# Refining a minibinder against a nuclear transport factor 2 family protein

The target is a nuclear transport factor 2 family protein from an unclassified Novosphingobium. Its binding site combines helices and strands, with aromatic and aliphatic side chains bordered by polar and charged ones.

Target sequence: MQDAYEIQQVINTYSQAASIGDWDRAVGTYLPDGVWAIPHLGMTLDGAEAIRAALVQFMDTMDYVLQLNTPALVTVTGDTARATSSIRESGKTKGKLQAFEYLGMYEDELVRTAQGWRFSERVFRGIGTSHFPMESGEAH

The starting design is a 75-residue minibinder that meets this site through two helices and a C-terminal tail.

Starting sequence: SEDKAEKLEEYIEIIKAELLERYGEVTADDTPAAIFLAVIAINRGPKSEEEVLEFADEYLEDEDDLEDALEEFPV

The two are predicted to dock like this:
């Protein structure tokens, strides 16, 4: 129960930090050698610094991204855990009057460390996408 | 991991420079595409600048479909 709550807070931290561009905090949820993968795009990045570089570069092209996660289904085995959560992400590319929505799931593996639970791996599984008109790209 | 981050940034800039030369500009849609291609290229092992450009050229020939897919890069 306490471990599942702490793991949920790690997931919440990532989603919120990524949405507001706090890359140190977002990437801090990974182990230094953590892995981020998006299989349907053929993407696998090994290491928190590579993950940070990709996030910074991608998010610099966006007016905003907002990632929402559901409560996770968590299974804890000693000092390791697996978690799955549903993701609804909205964003808007700079220079376009169109926003997007990305629906998917994160399948997470985590390890207990002296500093708390950390992602050893996050795998994003895409479900679907859509586009819709957006009058303004600047968030307020 | 620091070496991969530096190579990722290097590959992105190589691809963006090619887009600029080929099309005269780099648009907001082109940067996510450059990031996607650079990530794929790194996953396939170390590459010279020429090899990065050869790899990217295969995808840039089908630019319309690639741009649509890459606007939807989840974080």
């Amino acid at each position: 129960m306490q471990d599942a709550y702490e793991i949920q807070q790690v997931i919440n931290t990532y989603s919120q930090a990524a949405s507001i561009g706090d890359w140190d905090r977002a990437v801090g949820t990974y182990l230094p050698d953590g892995v981020w993968a998006i299989p349907h795009l053929g993407m696998t990045l090994d290491g928190a610094e590579a993950i940070r570089a990709a996030l910074v570069q991608f998010m610099d092209t966006m007016d905003y991204v907002l990632q929402l996660n559901t409560p996770a289904l968590v299974t804890v085995t000693g000092d390791t855990a697996r978690a799955t959560s549903s993701i609804r992400e909205s964003g808007k590319t700079k220079g376009k009057l169109q926003a997007f929505e990305y629906l998917g799931m994160y399948e997470d593996e985590l390890v207990r460390t002296a500093q708390g639970w950390r992602f050893s791996e996050r795998v994003f599984r895409g479900i679907g996408t859509s586009h819709f008109p957006m009058e303004s790209g600047e968030a307020h | 991991s620091e070496d991969k981050a530096e190579k990722l940034e290097e590959y992105i800039e190589i691809i963006k420079a090619e887009l600029l030369e080929r099309y005269g500009e780099v648009t907001a849609d082109d940067t996510p595409a450059a990031i996607f291609l650079a990530v794929i290229a790194i996953n396939r092992g170390p590459k010279s600048e020429e090899e990065v450009l050869e790899f990217a050229d295969e995808y840039l020939e089908d630019e319309d479909d690639l741009e649509d897919a890459l606007e939807e890069f989840p974080v």

All structures and outcomes here are computational predictions, and none has been measured in an experiment. Each candidate adds one mutation to the running best and replaces it only by coming out ahead.

## 1. Phe73Tyr

Replacing Phe73 in the binder's tail with tyrosine is predicted to diminish binding. The phenylalanine rests against target Trp36, Ile38, Leu41, Met43 and Phe58, whereas the tyrosine candidate cannot be placed reliably. These largely nonpolar neighbours may accommodate a hydroxyl poorly.

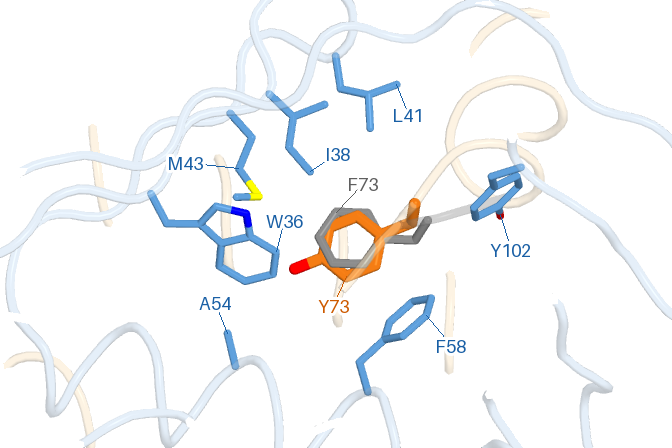
Phe73Tyr, with the old side chain gray, the new one orange and target residues, including Trp36, Ile38 and Phe58, blue. Dashes in these pictures mark polar contacts in a single prediction; only those that persist from model to model count as bonds in the text.

## 2. Phe73Lys

Lysine at the same position underperforms in silico. No dependable bound arrangement emerges to replace the ring's hydrophobic contacts. Burying a charge means stripping away its water, a plausible cost here, and Phe73 stays.

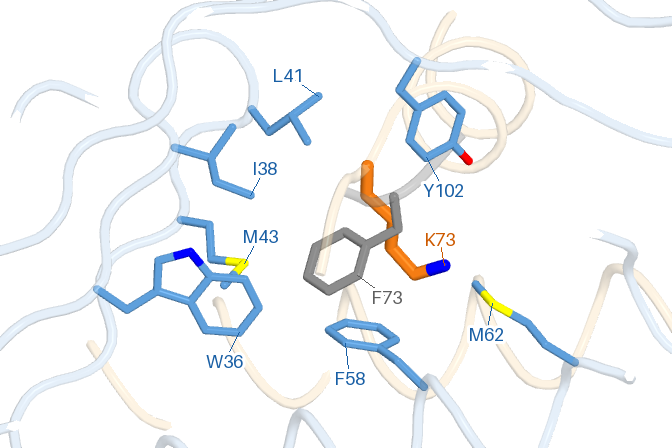
Phe73Lys among target Trp36, Ile38, Leu41, Met43 and Phe58.

## 3. Val39Met

With Val39Met in the binder's second helix, predicted affinity is about unchanged. Methionine keeps valine's contacts with target Met43 and Leu45 and also reaches Ala54. Elsewhere, binder Glu2 comes close to the like-charged target Glu49, which might offset the added packing. Valine is retained.

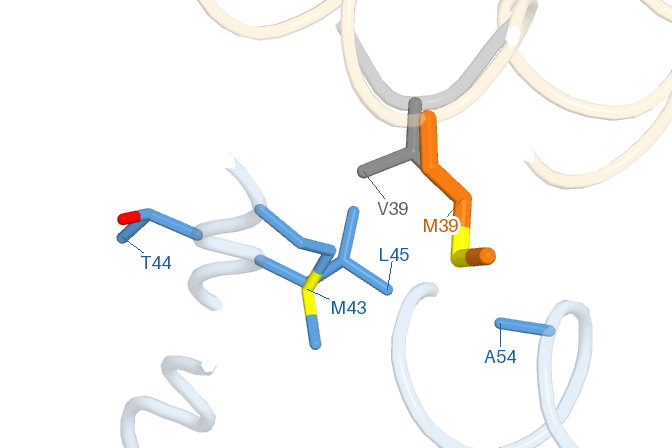
Val39Met beside target Met43, Leu45 and Ala54.

## 4. Ala5Ile

Ala5Ile, in the binder's first helix, comes out behind in the prediction. Alanine lies against target Glu49, while the isoleucine candidate has no trustworthy placement. A spot that fits a methyl group may lack room for a larger, branched side chain.

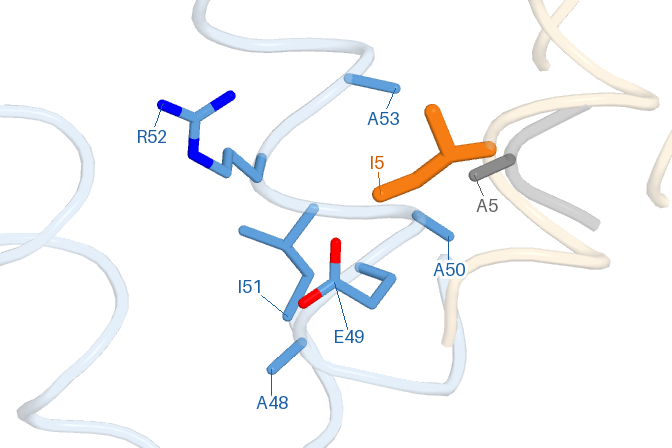
Ala5Ile laid onto the earlier design's pose, near target Glu49, Ala50 and Ala53.

## 5. Glu9Pro

When binder Glu9 becomes proline, predicted affinity falls. The glutamate only grazes target Ala53 and Gln57, yet the mutation leaves the binding mode uncertain. Proline lacks the amide hydrogen that helical hydrogen bonding needs, so it probably disturbs the first helix.

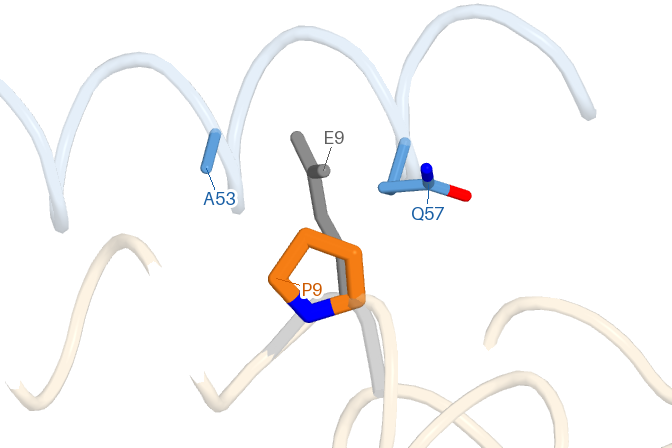
Glu9Pro overlaid on the earlier design's pose, with target Ala53 and Gln57.

## 6. Val39Tyr

The Val39Tyr candidate underperforms in silico. Valine's fit against target Met43 and Leu45 gives way to a poorly defined complex. Since flexible methionine is tolerated here, the difficulty may be tyrosine's rigid bulk or its hydroxyl.

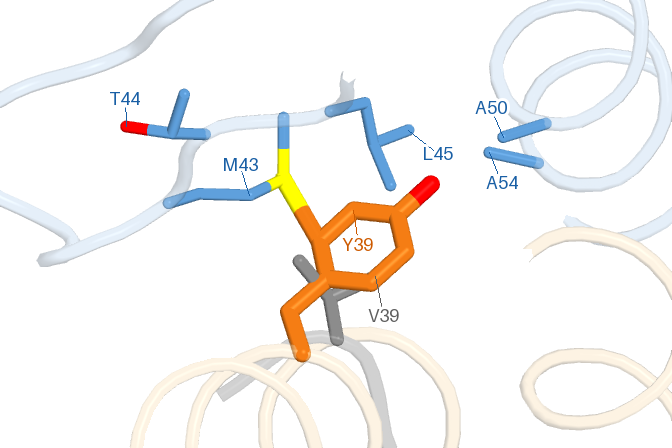
Val39Tyr near target Met43, Leu45, Ala50 and Ala54.

## 7. Val75Arg

Changing the binder's last residue, Val75, to arginine is predicted to diminish binding. Valine touches target Leu55 and Phe58 while its backbone hydrogen-bonds to target Tyr14, Glu89 and Tyr106. Arginine yields no convincing complex, perhaps because a long, charged side chain cannot sit in this nonpolar spot with the backbone so anchored. The starting design remains the running best.

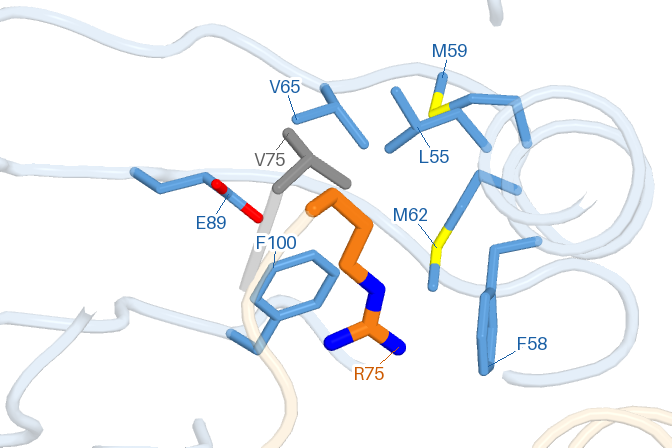
Val75Arg with target Leu55, Phe58, Met62 and Glu89.

## 8. Glu72Met

Glu72Met, in the binder's tail, outperforms the starting design in silico. Glutamate contacts target Tyr102, Thr129 and His131, with hydrogen bonds to each. Methionine gives up those bonds, forms a backbone hydrogen bond to target His40, and lies along His40, Tyr102, Gly126, Gly128 and Thr129. An uncharged side chain may suit this surface better, and the mutation is carried forward.

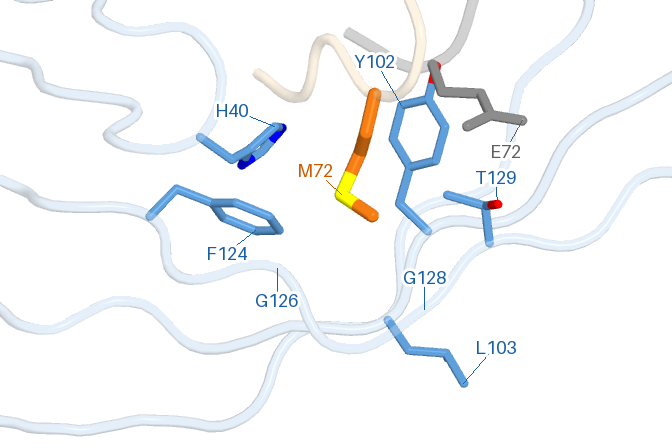
Glu72Met beside target His40, Tyr102, Gly126, Gly128 and Thr129.

## 9. Pro32Lys

With Pro32Lys in the binder's second helix, predicted affinity rises. Proline touches only target Phe58. Lysine keeps that contact, extends to target Thr61 and Thr93, and hydrogen-bonds to Thr93. Binder Phe36 and Ile40 also gain contact with target Met43, although binder Phe73 loses target Leu41.

Lysine's hydrocarbon stem and charged tip plausibly suit this boundary between nonpolar and polar surface. It joins Met72 in the running best.

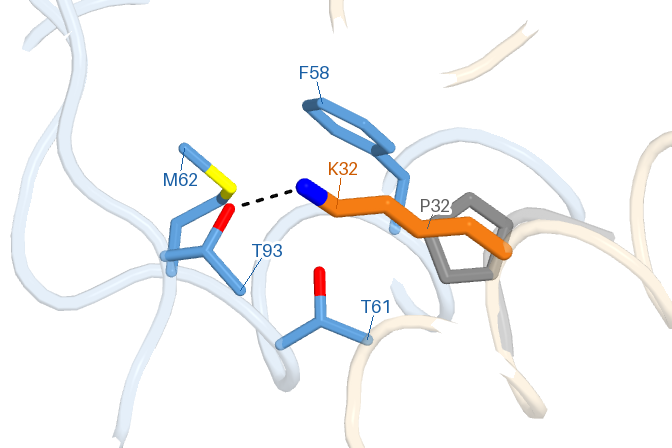
Pro32Lys with target Phe58, Thr61, Met62 and Thr93.

## 10. Ala28Thr

Threonine in place of binder Ala28 comes out behind in the prediction. It preserves alanine's contact with target Thr61 and adds Thr93. Meanwhile, binder Leu8 gains target Ala53, and binder Phe36 loses target Met43. That hydrophobic loss may outweigh the gains, a reminder that new contacts need not improve a design.

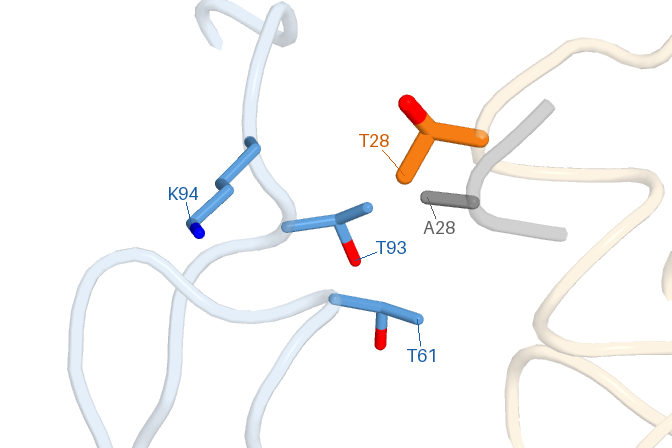
Ala28Thr near target Thr61, Thr93 and Lys94.

## 11. Ser1Lys

Ser1Lys leaves predicted binding much as it was. The binder's first residue only brushes target Glu49 as serine and finds no lasting partner as lysine. A mobile chain end may be a poor place to hold a salt bridge, and serine stays.

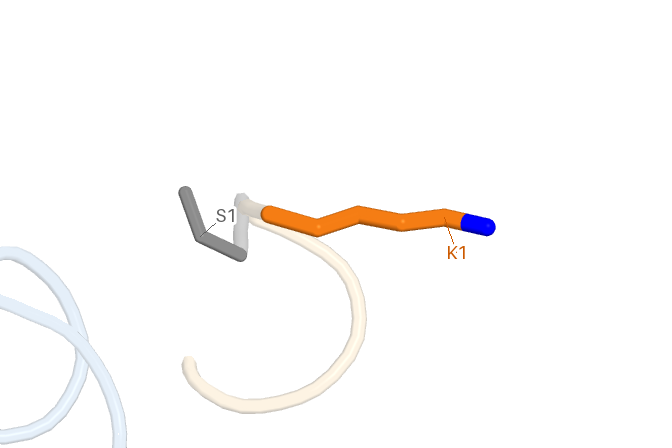
Ser1Lys, with no target residue close enough to be drawn.

## 12. Met72Gln

Met72Gln draws level with the running best in the prediction. In this comparison, methionine rests on target Tyr102 and Thr129. Glutamine keeps the Tyr102 contact and makes backbone hydrogen bonds to target His40 and Tyr102, while binder Phe73 loses target Trp36. The tie suggests that the earlier gain owes more to removing glutamate's charge than to methionine itself. Met72 is kept.

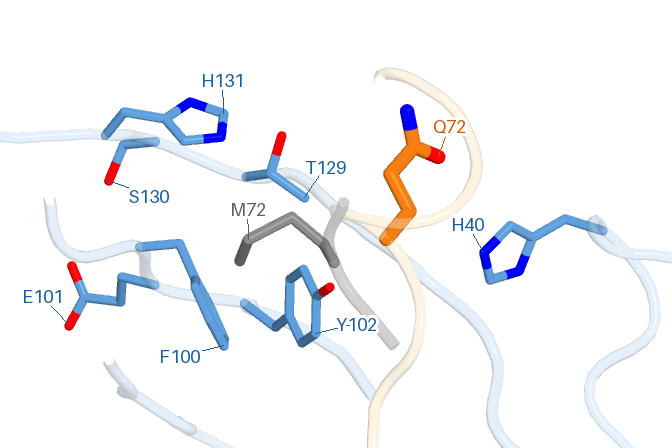
Met72Gln alongside target His40, Tyr102 and Thr129.

## 13. Ile35Asp

When Ile35 in the binder's second helix becomes aspartate, predicted affinity falls sharply. Isoleucine nestles against target Gln57 and Phe58, whereas the aspartate candidate has no credible docked position. The likely cause is the exchange of hydrophobic packing for a charge beside an aromatic ring, perhaps compounded by aspartate's low helix propensity.

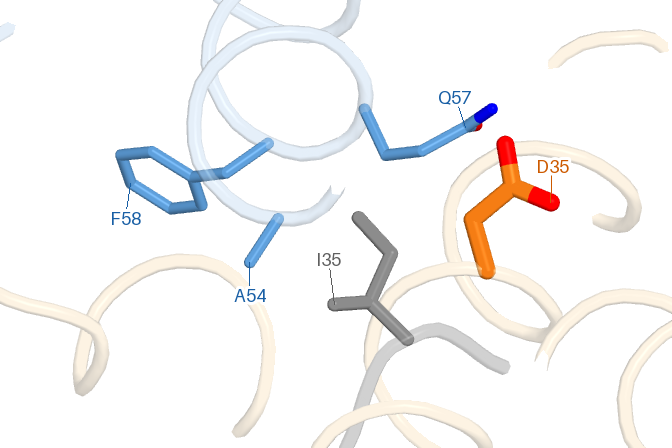
Ile35Asp facing target Ala54, Gln57 and Phe58.

## 14. Lys32Glu

The charge reversal Lys32Glu underperforms in silico. Glutamate still touches target Phe58 and Thr61, and it hydrogen-bonds to both Thr61 and Thr93. Binder Phe36 and Ile40 lose target Met43, though binder Lys4 and Leu8 gain target Ala50 and Ala53, respectively. A hydrogen bond to Thr93 thus seems insufficient to explain lysine's advantage, which may involve its charge or the seating of the helix.

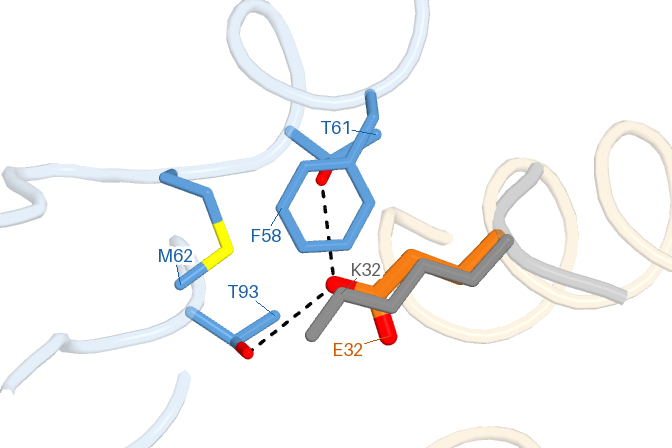
Lys32Glu beside target Phe58, Thr61 and Thr93.

## 15. Phe73Leu

Phe73Leu makes little difference to predicted affinity. Leucine holds on to target Met43 and Phe58 but lacks the ring's contacts with Trp36 and Ile38. Together with the tyrosine and lysine results, this suggests that nonpolar character matters more here than aromaticity. Phenylalanine remains.

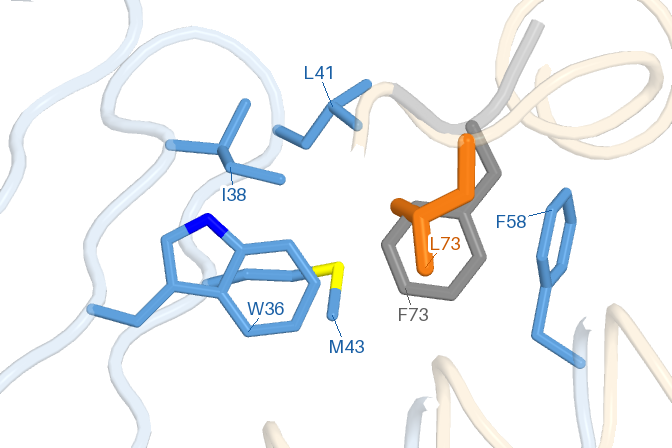
Phe73Leu among target Trp36, Ile38, Met43 and Phe58.

## 16. Glu13Met

With Glu13Met in the binder's first helix, the prediction holds steady. Glutamate has only marginal contact with target Gln57, and methionine has no consistent partner. Binder Lys4 gains contact with target Ala50 without evident benefit, so the mutation is set aside.

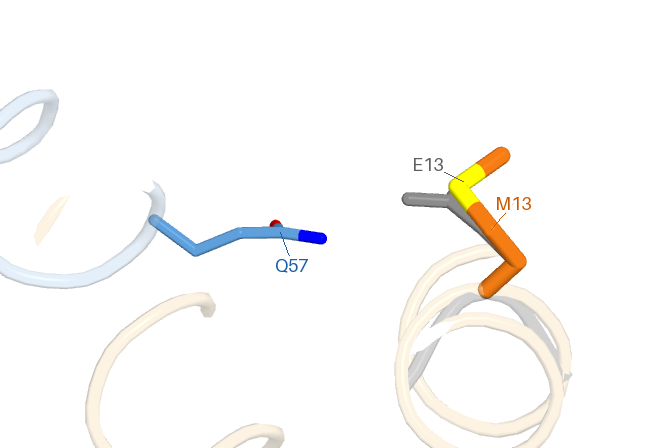
Glu13Met near target Gln57.

## 17. Glu71Ile

Glu71Ile, in the binder's tail, performs on a par with the running best in silico. Glutamate touches and hydrogen-bonds to target His131, whereas isoleucine makes no persistent contact. That bond apparently contributes little, perhaps because water competes for it. Glu71 stays.

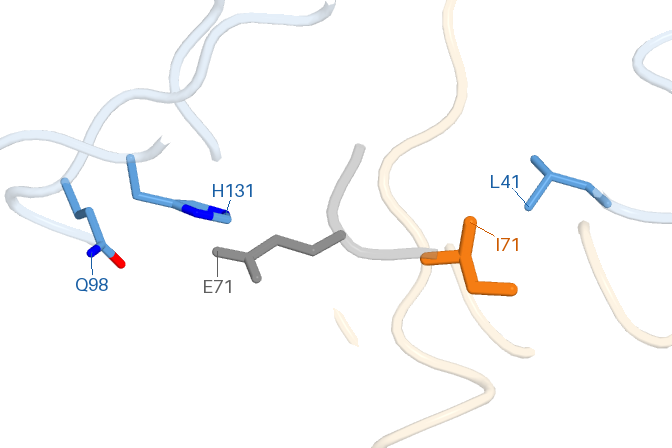
Glu71Ile with target Leu41, Gln98 and His131.

## 18. Glu2Ser

Replacing binder Glu2 with serine is predicted to boost binding. Neither residue touches the target consistently, so direct contacts do not explain the gain. At the other end of the chain, binder Met72 picks up target Phe124 and Gly126 and a backbone hydrogen bond to His40. Binder Glu71 loses its hydrogen bond to target His131, and binder Phe73 loses target Trp36.

Reduced repulsion from target Glu49 is one possible explanation. Ser2 enters the running best.

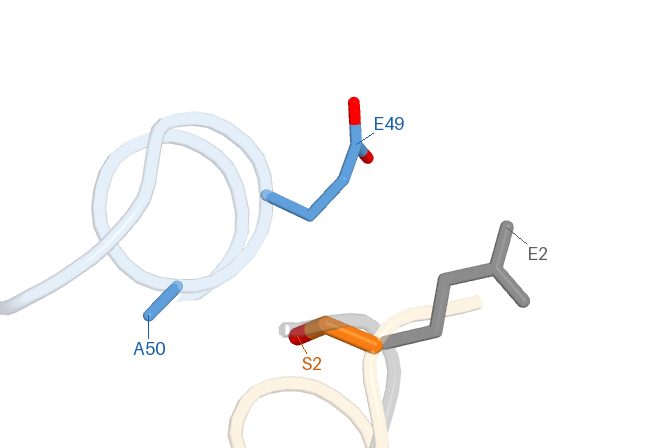
Glu2Ser near target Glu49 and Ala50.

## 19. Val39Ile

Val39Ile comes out about even in the prediction. Both side chains sit against target Met43 and Leu45, so the extra carbon appears to add little. Binder Lys4 gains target Ala50, while binder Glu13 loses a hydrogen bond to target Gln57, and binder Met72 loses its bond to target His40 and its contact with Phe124. Valine is kept.

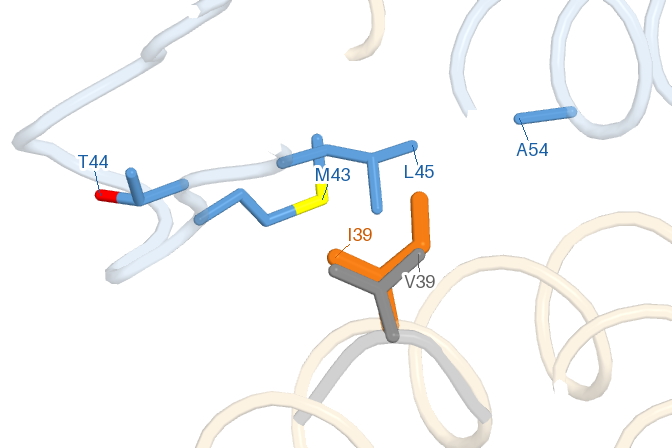
Val39Ile beside target Met43, Leu45 and Ala54.

## The resulting design and what the target wants

The overall best is candidate 18, which carries Glu2Ser, Pro32Lys and Glu72Met. It comes out far ahead of the starting design in the prediction, with a confidently modelled interface.

Final sequence: SSDKAEKLEEYIEIIKAELLERYGEVTADDTKAAIFLAVIAINRGPKSEEEVLEFADEYLEDEDDLEDALEMFPV

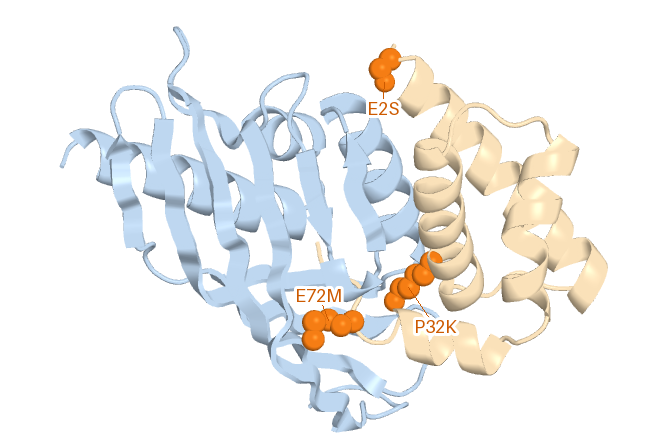
The whole final complex, with the target pale blue, the binder pale orange and side chains that differ from the start as orange spheres.

The predictions favor a binder with a largely nonpolar tail. Binder Phe73 meets target Leu41, Met43 and Phe58, and leucine serves about as well. Binder Pro74 lies against target Ile38, Tyr102 and Phe124, while binder Val75 combines compact hydrophobic packing with backbone hydrogen bonds to target Tyr14, Glu89 and Tyr106. At binder position 72, an uncharged side chain is favored, with methionine and glutamine comparable.

Along the binder's second helix, the predictions favor hydrophobic Ile35 against target Phe58, and valine, isoleucine or methionine at position 39 against target Met43 and Leu45. Lysine is preferred to proline or glutamate at binder position 32. Small alanines fare better than the larger replacements tried at binder positions 5 and 28, and serine fares better than glutamate at position 2, near target Glu49.

The binder changes to avoid, according to these predictions, are aspartate at position 35 above all, followed by positive charges at 73 or 75, tyrosine at 39 or 73, and proline at position 9 within the first helix.